The starting design is a 79-residue helical minibinder that lays its third helix across RNA pyrophosphohydrolase from Acetobacteraceae, with its second and fourth helices in support.

Target sequence: MPDLPYRRNVGAALFNADGRVLVARRADVARDAWQLPQGGLDEGEDPRIAVLRELREEIGTDHAEIIGEVGEWLNYDLPPELLGKALRGRYRGQTQKWFALRFLGDDSEIRLDLDPHPEFNAWRWAELAELPEIVVAFRRPIYRRLAEEFARFAQGA

Starting design: MEELFELAERMPERSPFVEVVEAIERAEEGERRIELLEALVEFVYDYMKEEEDPEVKEKKKEFAREVFKEIERIRRELQ

Predicted structure:
């Protein structure tokens, strides 16, 4: 195996007061490709700052507080056929730091249209336990882990 | 696959995309190819979010849409 690094990323499980989590549908994708907000880290950027920045950029609000995290970084590996080719041959995959956050605003604060090139075209509150069933298969193992790790936050505030 | 090759050749960074599409074409057609295409679109999608150039970002979105079309074509043929 090459000793290529992982590309670093953060993700947000944003819970409302009822214990449901925000999921969003990717813009310009022909199928139901639901996911949690996520994005890359800048070099040297604190993941706790980055996750709030991603919420601002992707759903228009960072009116939230971090209430938990997965203790380890979770990985998506490139398939062997793509290693050394995809991502300009620079990375072996992505590694993600996941946070649970409590949404402190009203649903009206969630705006997908503030960015001229929106990341998402729809959003909804979903049950945490349904996440592995609604995401694309490639992302499913990490989302199963999130459903396990963040189960205690699904009971409401 | 032909539409993906054509689009890959027109990407601003076309050489890496052509090599990836070639690698996927060499894989066994069917379920494995779908798996590779799904992985590719997810990595391209995540990587594209950091793209500052709007033209490049839009081309990567177009590529992802064509990958989804190819996945659906293969699924229909496997029935």
């Amino acid at each position: 195996m090459p000793d290529l690094p992982y590309r670093r990323n953060v993700g947000a499980a944003l819970f409302n007061a009822d214990g449901r989590v925000l999921v969003a549908r990717r813009a310009d994708v022909a199928r139901d490709a639901w996911q949690l907000p996520q994005g890359g880290l800048d070099e040297g950027e604190d993941p706790r700052i980055a996750v709030l920045r991603e919420l601002r950029e992707e759903i228009g609000t960072d009116h939230a507080e971090i209430i938990g995290e997965v203790g380890e970084w979770l990985n998506y590996d490139l398939p062997p056929e793509l290693l050394g080719k995809a991502l300009r041959g620079r990375y072996r995959g992505q590694t993600q730091k996941w946070f649970a956050l409590r949404f402190l605003g009203d649903d009206s604060e969630i705006r997908l249209d503030l960015d001229p090139h929106p990341e998402f075209n729809a959003w909804r509150w979903a049950e945490l336990a349904e996440l592995p069933e609604i995401v694309v298969a490639f992302r499913r193992p990490i989302y199963r882990r999130l459903a396990e790790e963040f189960a205690r936050f699904a009971q409401g505030a | 696959m032909e539409e993906l090759f054509e689009l890959a050749e027109r990407m601003p960074e076309r050489s890496p995309f052509v090599e990836v599409v070639e690698a996927i074409e060499r894989a066994e057609e069917g379920e494995r190819r779908i798996e590779l295409l799904e992985a590719l679109v997810e990595f391209v999608y995540d990587y594209m979010k950091e793209e500052e150039d709007p033209e490049v970002k839009e081309k990567k979105k177009e590529f992802a849409r064509e990958v989804f079309k190819e996945i659906e074509r293969i699924r229909r043929e496997l029935q």

The structures are computed, and every change in binding described here is predicted rather than measured.

On binder helix 3, Glu42 pairs with target Arg26 and Arg139, Phe43 rests among target residues including Tyr76, Leu78, Leu87 and Phe138, and Lys49 pairs with target Glu58 and Glu119. Each mutant is built on, and compared with, the parent sequence, meaning the best design so far.

With Leu36His + Asp46Trp + Lys61His, the binder is predicted to hold the target less firmly. His36 adds a hydrogen bond to target Glu81, but the bulky Trp46 gives up the salt bridge to target Arg139 and hydrogen bonds to target Gln38 and Gln94. On helix 4, His61 loses the pairing with target Asp28. The lost charge pairs probably outweigh the gain.

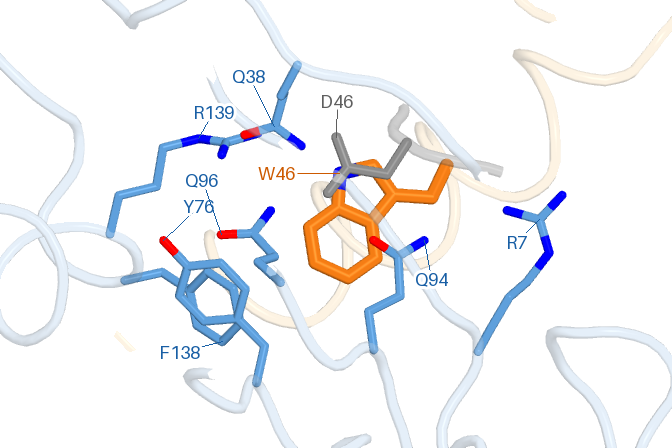
Asp46Trp near target Gln38, Gln94 and Arg139, with the old side chain gray, the new one orange and target residues blue. Each close-up shows one of several predicted models, with close polar atoms joined by dashes; only those that persist from model to model count as bonds in the text.

For the Glu25Met + Arg32Lys + Phe43Leu mutant, the computed strength of binding shrinks. Binder position 25 has no lasting contact, and Lys32 preserves the salt bridge to target Glu81. The smaller Leu43 no longer reaches target Tyr76, Asp77, Leu87 or Gly93, and this uncompensated loss of packing is the likeliest cause.

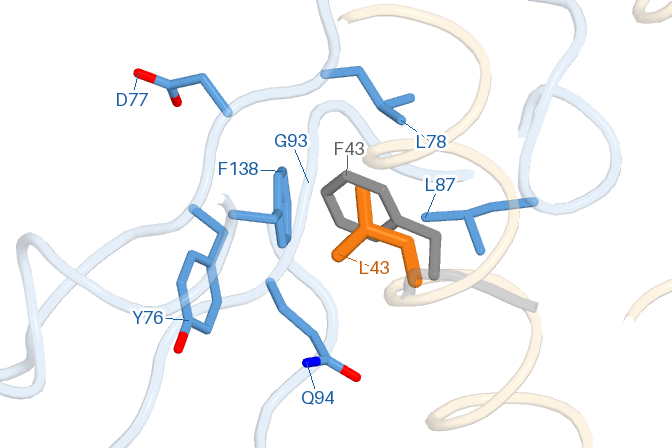
Phe43Leu among target Tyr76, Leu78, Leu87 and Phe138.

In the presence of Arg32Lys + Phe43Leu + Lys49Asp, modelled binding appears diminished. Asp49 puts a negative charge beside target Glu119, where lysine formed a salt bridge, and the binder shifts, leaving Leu43 against target Leu78, Ala86 and Leu87. Repulsion and reduced packing may both contribute.

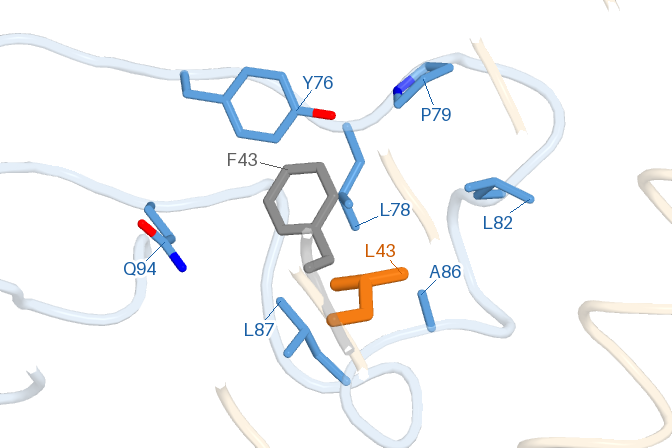
Phe43Leu beside target Leu78, Ala86 and Leu87.

With Glu42Gln + Tyr45Lys, the binder is expected to hold the target much less firmly. No reliable placement emerges, so only the old contacts offer clues. The substitutions remove the charge that paired with target Arg26 and Arg139, and swap a ring lying against target Arg26 and Glu119 for a flexible, positive side chain.

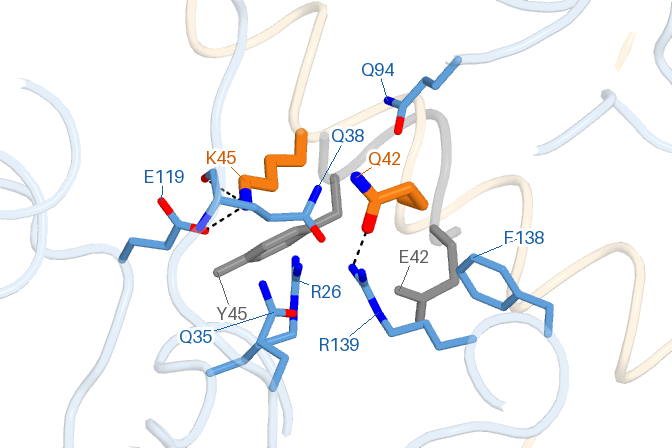
Glu42Gln + Tyr45Lys with target Arg26, Glu119 and Arg139.

For the Glu19Tyr + Glu42Gln mutant, predicted binding weakens. Tyr19, on helix 2, gains packing against target Lys85. Gln42 hydrogen-bonds to target Arg139, but a neutral amide cannot form glutamate's salt bridges, which suggests that the charge itself matters here.

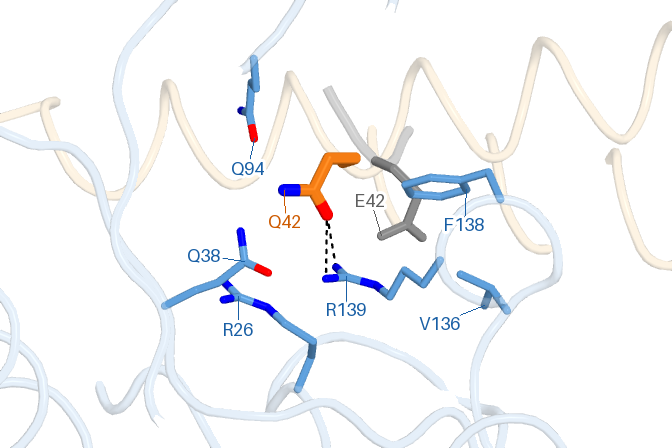
Glu42Gln near target Arg26, Phe138 and Arg139.

In the presence of Phe43Leu + Lys49Glu, computed binding appears reduced. Leu43 again covers less of the target than phenylalanine. Glu49 finds a salt bridge with target Arg7 but lies near the like charge of target Glu58, and binder Glu42 parts from target Arg26. The new pairing apparently does not repay these losses.

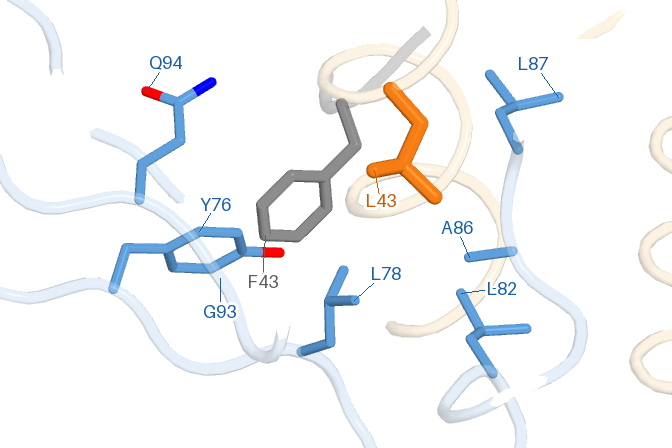
Phe43Leu with target Tyr76, Leu78, Ala86 and Leu87.

With Arg32Gln + Tyr45Phe + Pro54Lys, the binder is predicted to hold the target far less firmly, and its position becomes uncertain. Gln32 lacks the charge that paired with target Glu81, and Phe45 lacks the hydroxyl that presumably bonded to target Glu119. Binder Pro54 has no stable contact, though replacing it could affect helix 4. These effects cannot be separated.

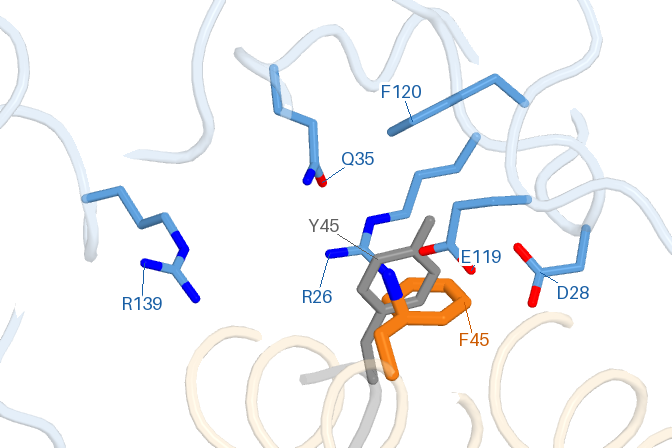
Tyr45Phe near target Arg26 and Glu119.

For the Glu38Gln + Glu42Arg + Asp46Glu mutant, the expected strength of binding shrinks sharply, with no dependable model of the complex. Binder Glu38 only grazes the target, and Glu46 keeps its charge while gaining length. The main suspect is Arg42, which would face target Arg26 and Arg139 with a like charge.

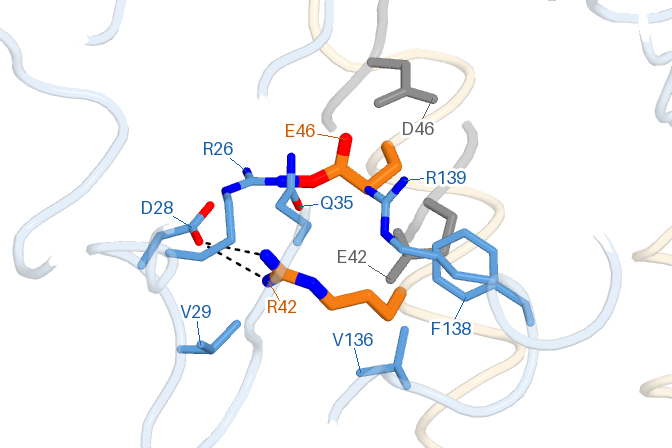
Glu42Arg + Asp46Glu with target Arg26, Phe138 and Arg139.

In the presence of Glu42Asp + Phe43Asp + Phe68Tyr, predicted binding appears greatly enhanced. Asp42 keeps the salt bridges to target Arg26 and Arg139 on a shorter side chain. Asp43 surrenders the broad aromatic packing, but touches target Ala86 and hydrogen-bonds to the backbone of target Leu87, which leucine's side chain cannot do. On helix 4, Tyr68 extends its contact from target Val29 to Ala30. A polar anchor on the target loop may be worth more than the ring, although no substitution is tested alone. This mutant becomes the parent sequence.

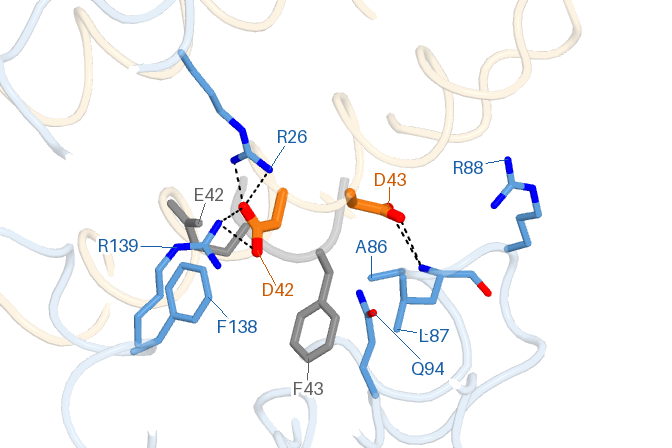
Glu42Asp + Phe43Asp with target Arg26, Ala86, Leu87 and Arg139.

With Leu36Arg + Lys49Tyr + Tyr68Glu, the binder is computed to hold the target much less firmly and cannot be placed with confidence. Charged side chains replace those resting on target Pro79, Glu81 and Leu82 and on target Val29 and Ala30, while Tyr49 cannot form salt bridges with the target's glutamates. Any of these could be responsible.

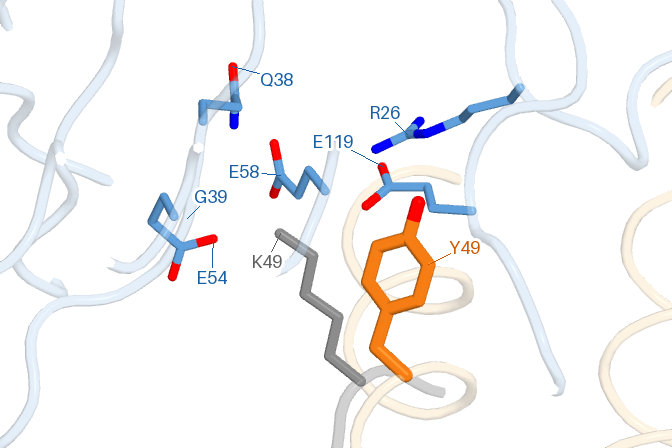
Lys49Tyr, laid onto the parent's pose, near target Gln38, Glu58 and Glu119.

For the Glu19Tyr + Lys49Tyr + Pro54Thr mutant, the modelled strength of binding falls. Tyr19 lies against target Lys85 as glutamate does, and binder position 54 has little contact to lose. Tyr49, however, loses the bond to the target Gln38 backbone and the salt bridges to target Glu58 and Glu119, which probably explains the decline.

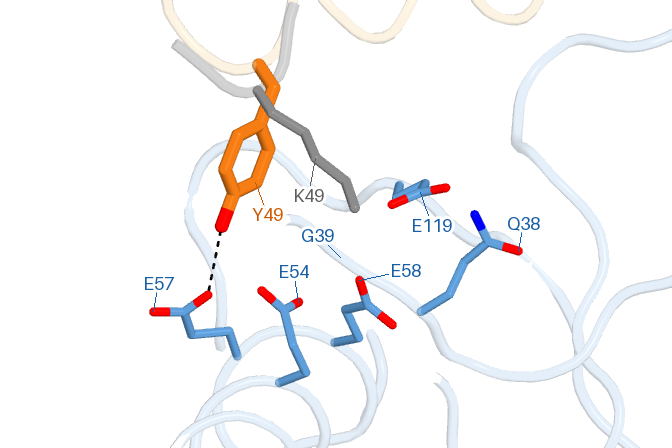
Lys49Tyr with target Gln38, Glu54, Glu58 and Glu119.

In the presence of Glu38Phe + Ala39His, computed binding appears enhanced. Phe38 retains contact with target Val136 and Phe138 and adds target Ala30. Where alanine meets only target Pro79, His39 also reaches target Tyr76, Leu82 and Phe138. The two rings on helix 3 plausibly cover this largely nonpolar surface more fully, and both are carried into the parent sequence.

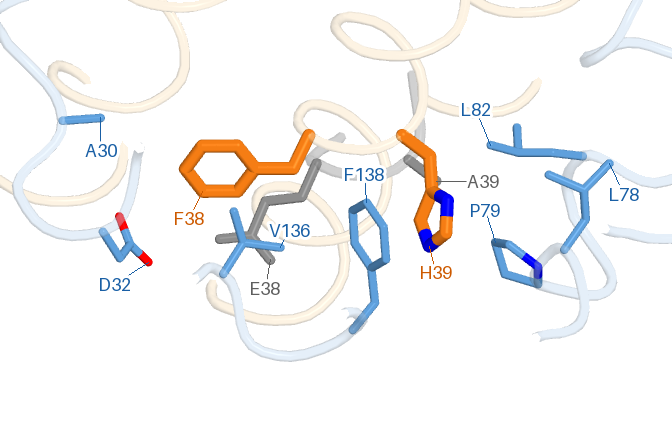
Glu38Phe + Ala39His with target Ala30, Pro79, Leu82, Val136 and Phe138.

With Asp42Thr + Tyr68Arg, the binder is expected to hold the target far less firmly. Neutral Thr42 loses the salt bridges to target Arg26 and Arg139. Arg68 still lies along target Val29 and Ala30 but brings its charge close to target Arg31. Both substitutions seem poorly matched to this arginine-rich region.

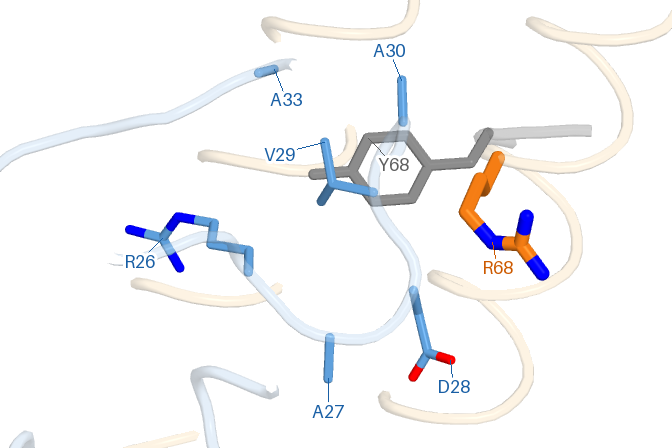
Tyr68Arg beside target Arg26, Asp28, Val29 and Ala30.

For the binder mutant Arg26Glu + Phe38Glu + Asp43Glu, the predicted strength of binding shrinks. Binder position 26 has no lasting contact either way, and Glu43 keeps the bond to the target Leu87 backbone. Glu38 loses touch with target Ala30, and binder Asp46 loses a salt bridge to target Arg88. This fits a contribution from the Phe38 ring without proving it.

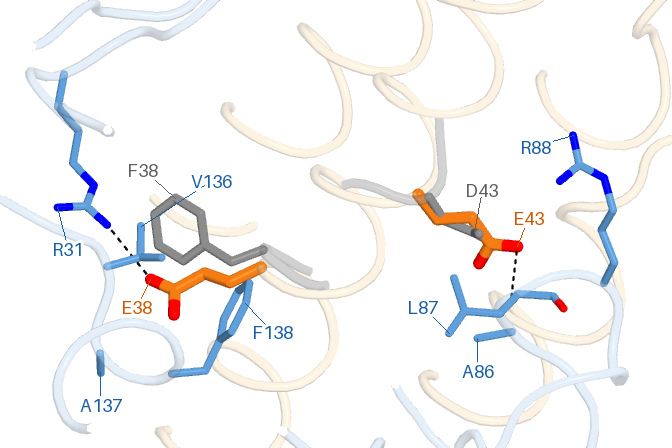
Phe38Glu + Asp43Glu with target Ala86, Leu87, Val136 and Phe138.

In the presence of His39Met + Tyr45Lys, modelled binding appears greatly diminished. Met39 keeps most of histidine's packing but misses target Tyr76. Lys45 only brushes target Arg26 and leaves target Glu119. A tyrosine ring can lie against arginine, whereas lysine is repelled by it, which may account for much of the loss.

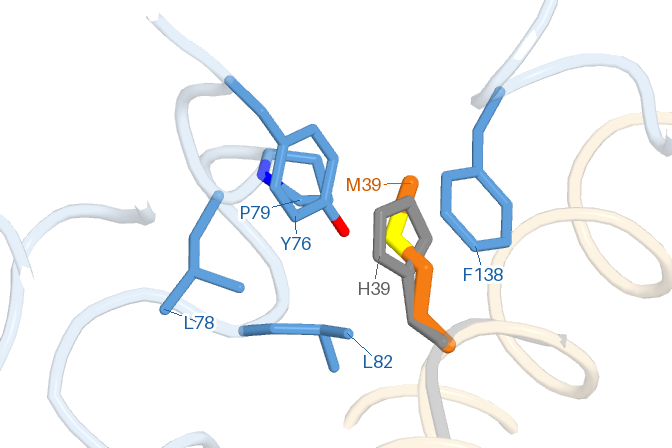
His39Met among target Tyr76, Pro79, Leu82 and Phe138.

With Ala23Lys + Asp42Glu, the binder is predicted to hold the target much less firmly, and no trustworthy arrangement is found. On helix 2, Lys23 would put a long, positive side chain where alanine touches target Lys85. Glu42 forms salt bridges in the starting design, so any harm from its extra length would presumably depend on the substitutions adopted since.

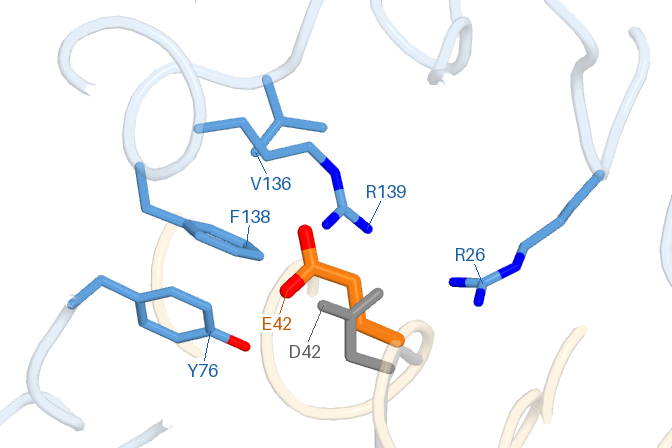
Asp42Glu, laid onto the parent's pose, near target Arg26 and Arg139.

For the Leu36Ile + Glu50Gln + Arg75Tyr mutant, the computed strength of binding drops steeply. Ile36 keeps leucine's partners, but Gln50 loses a salt bridge to target Arg88, and Tyr75, on helix 4, trades the pairing with target Asp32 for packing against target Arg31. Binder His39 also slips off target Pro79 and Phe138. Lost charge pairs and disturbed packing may share the blame.

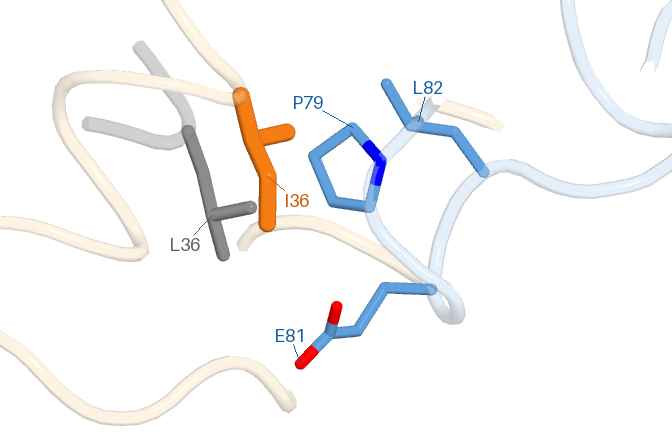
Leu36Ile with target Pro79, Glu81 and Leu82.

The best design overall therefore carries Glu38Phe + Ala39His + Glu42Asp + Phe43Asp + Phe68Tyr. Its interface is modelled with confidence, and it is predicted to bind far better than the starting design.

Final design: MEELFELAERMPERSPFVEVVEAIERAEEGERRIELLFHLVDDVYDYMKEEEDPEVKEKKKEFAREVYKEIERIRRELQ

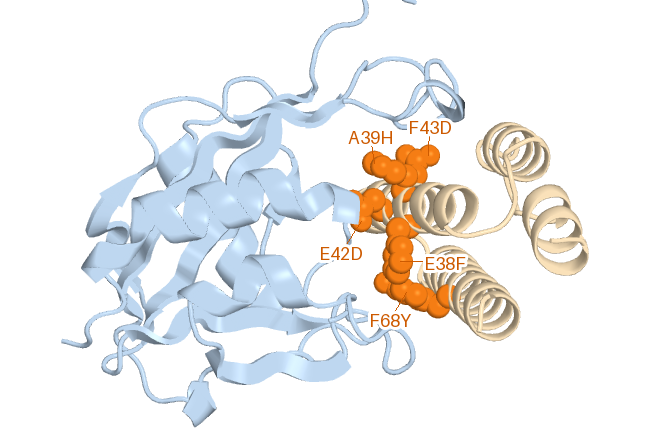
The whole final complex, with the target pale blue, the binder pale orange and the side chains that differ from the start as orange spheres.

Because the substitutions come in groups, preferences at single positions remain inferences. The predictions favor a helix 3 whose charges complement the target's: an acid at 42, aspartate in the best design, for target Arg26 and Arg139; acids at 46 and 50 for the patch around target Arg7 and Arg88; and lysine at 49 for target Glu54, Glu58 and Glu119. At binder position 43, they favor a short hydrogen-bond acceptor facing the backbone of target Leu87.

Around these polar anchors, they favor binder Leu36 and rings at 38 and 39 over the surface formed by target Pro79, Leu82, Val136 and Phe138, with tyrosines at 45 and 68 against target Arg26 and its loop. They disfavor neutralizing or reversing the anchoring charges, replacing binder Tyr45, putting leucine at 43, and adding positive side chains beside the target's arginines or its Lys85.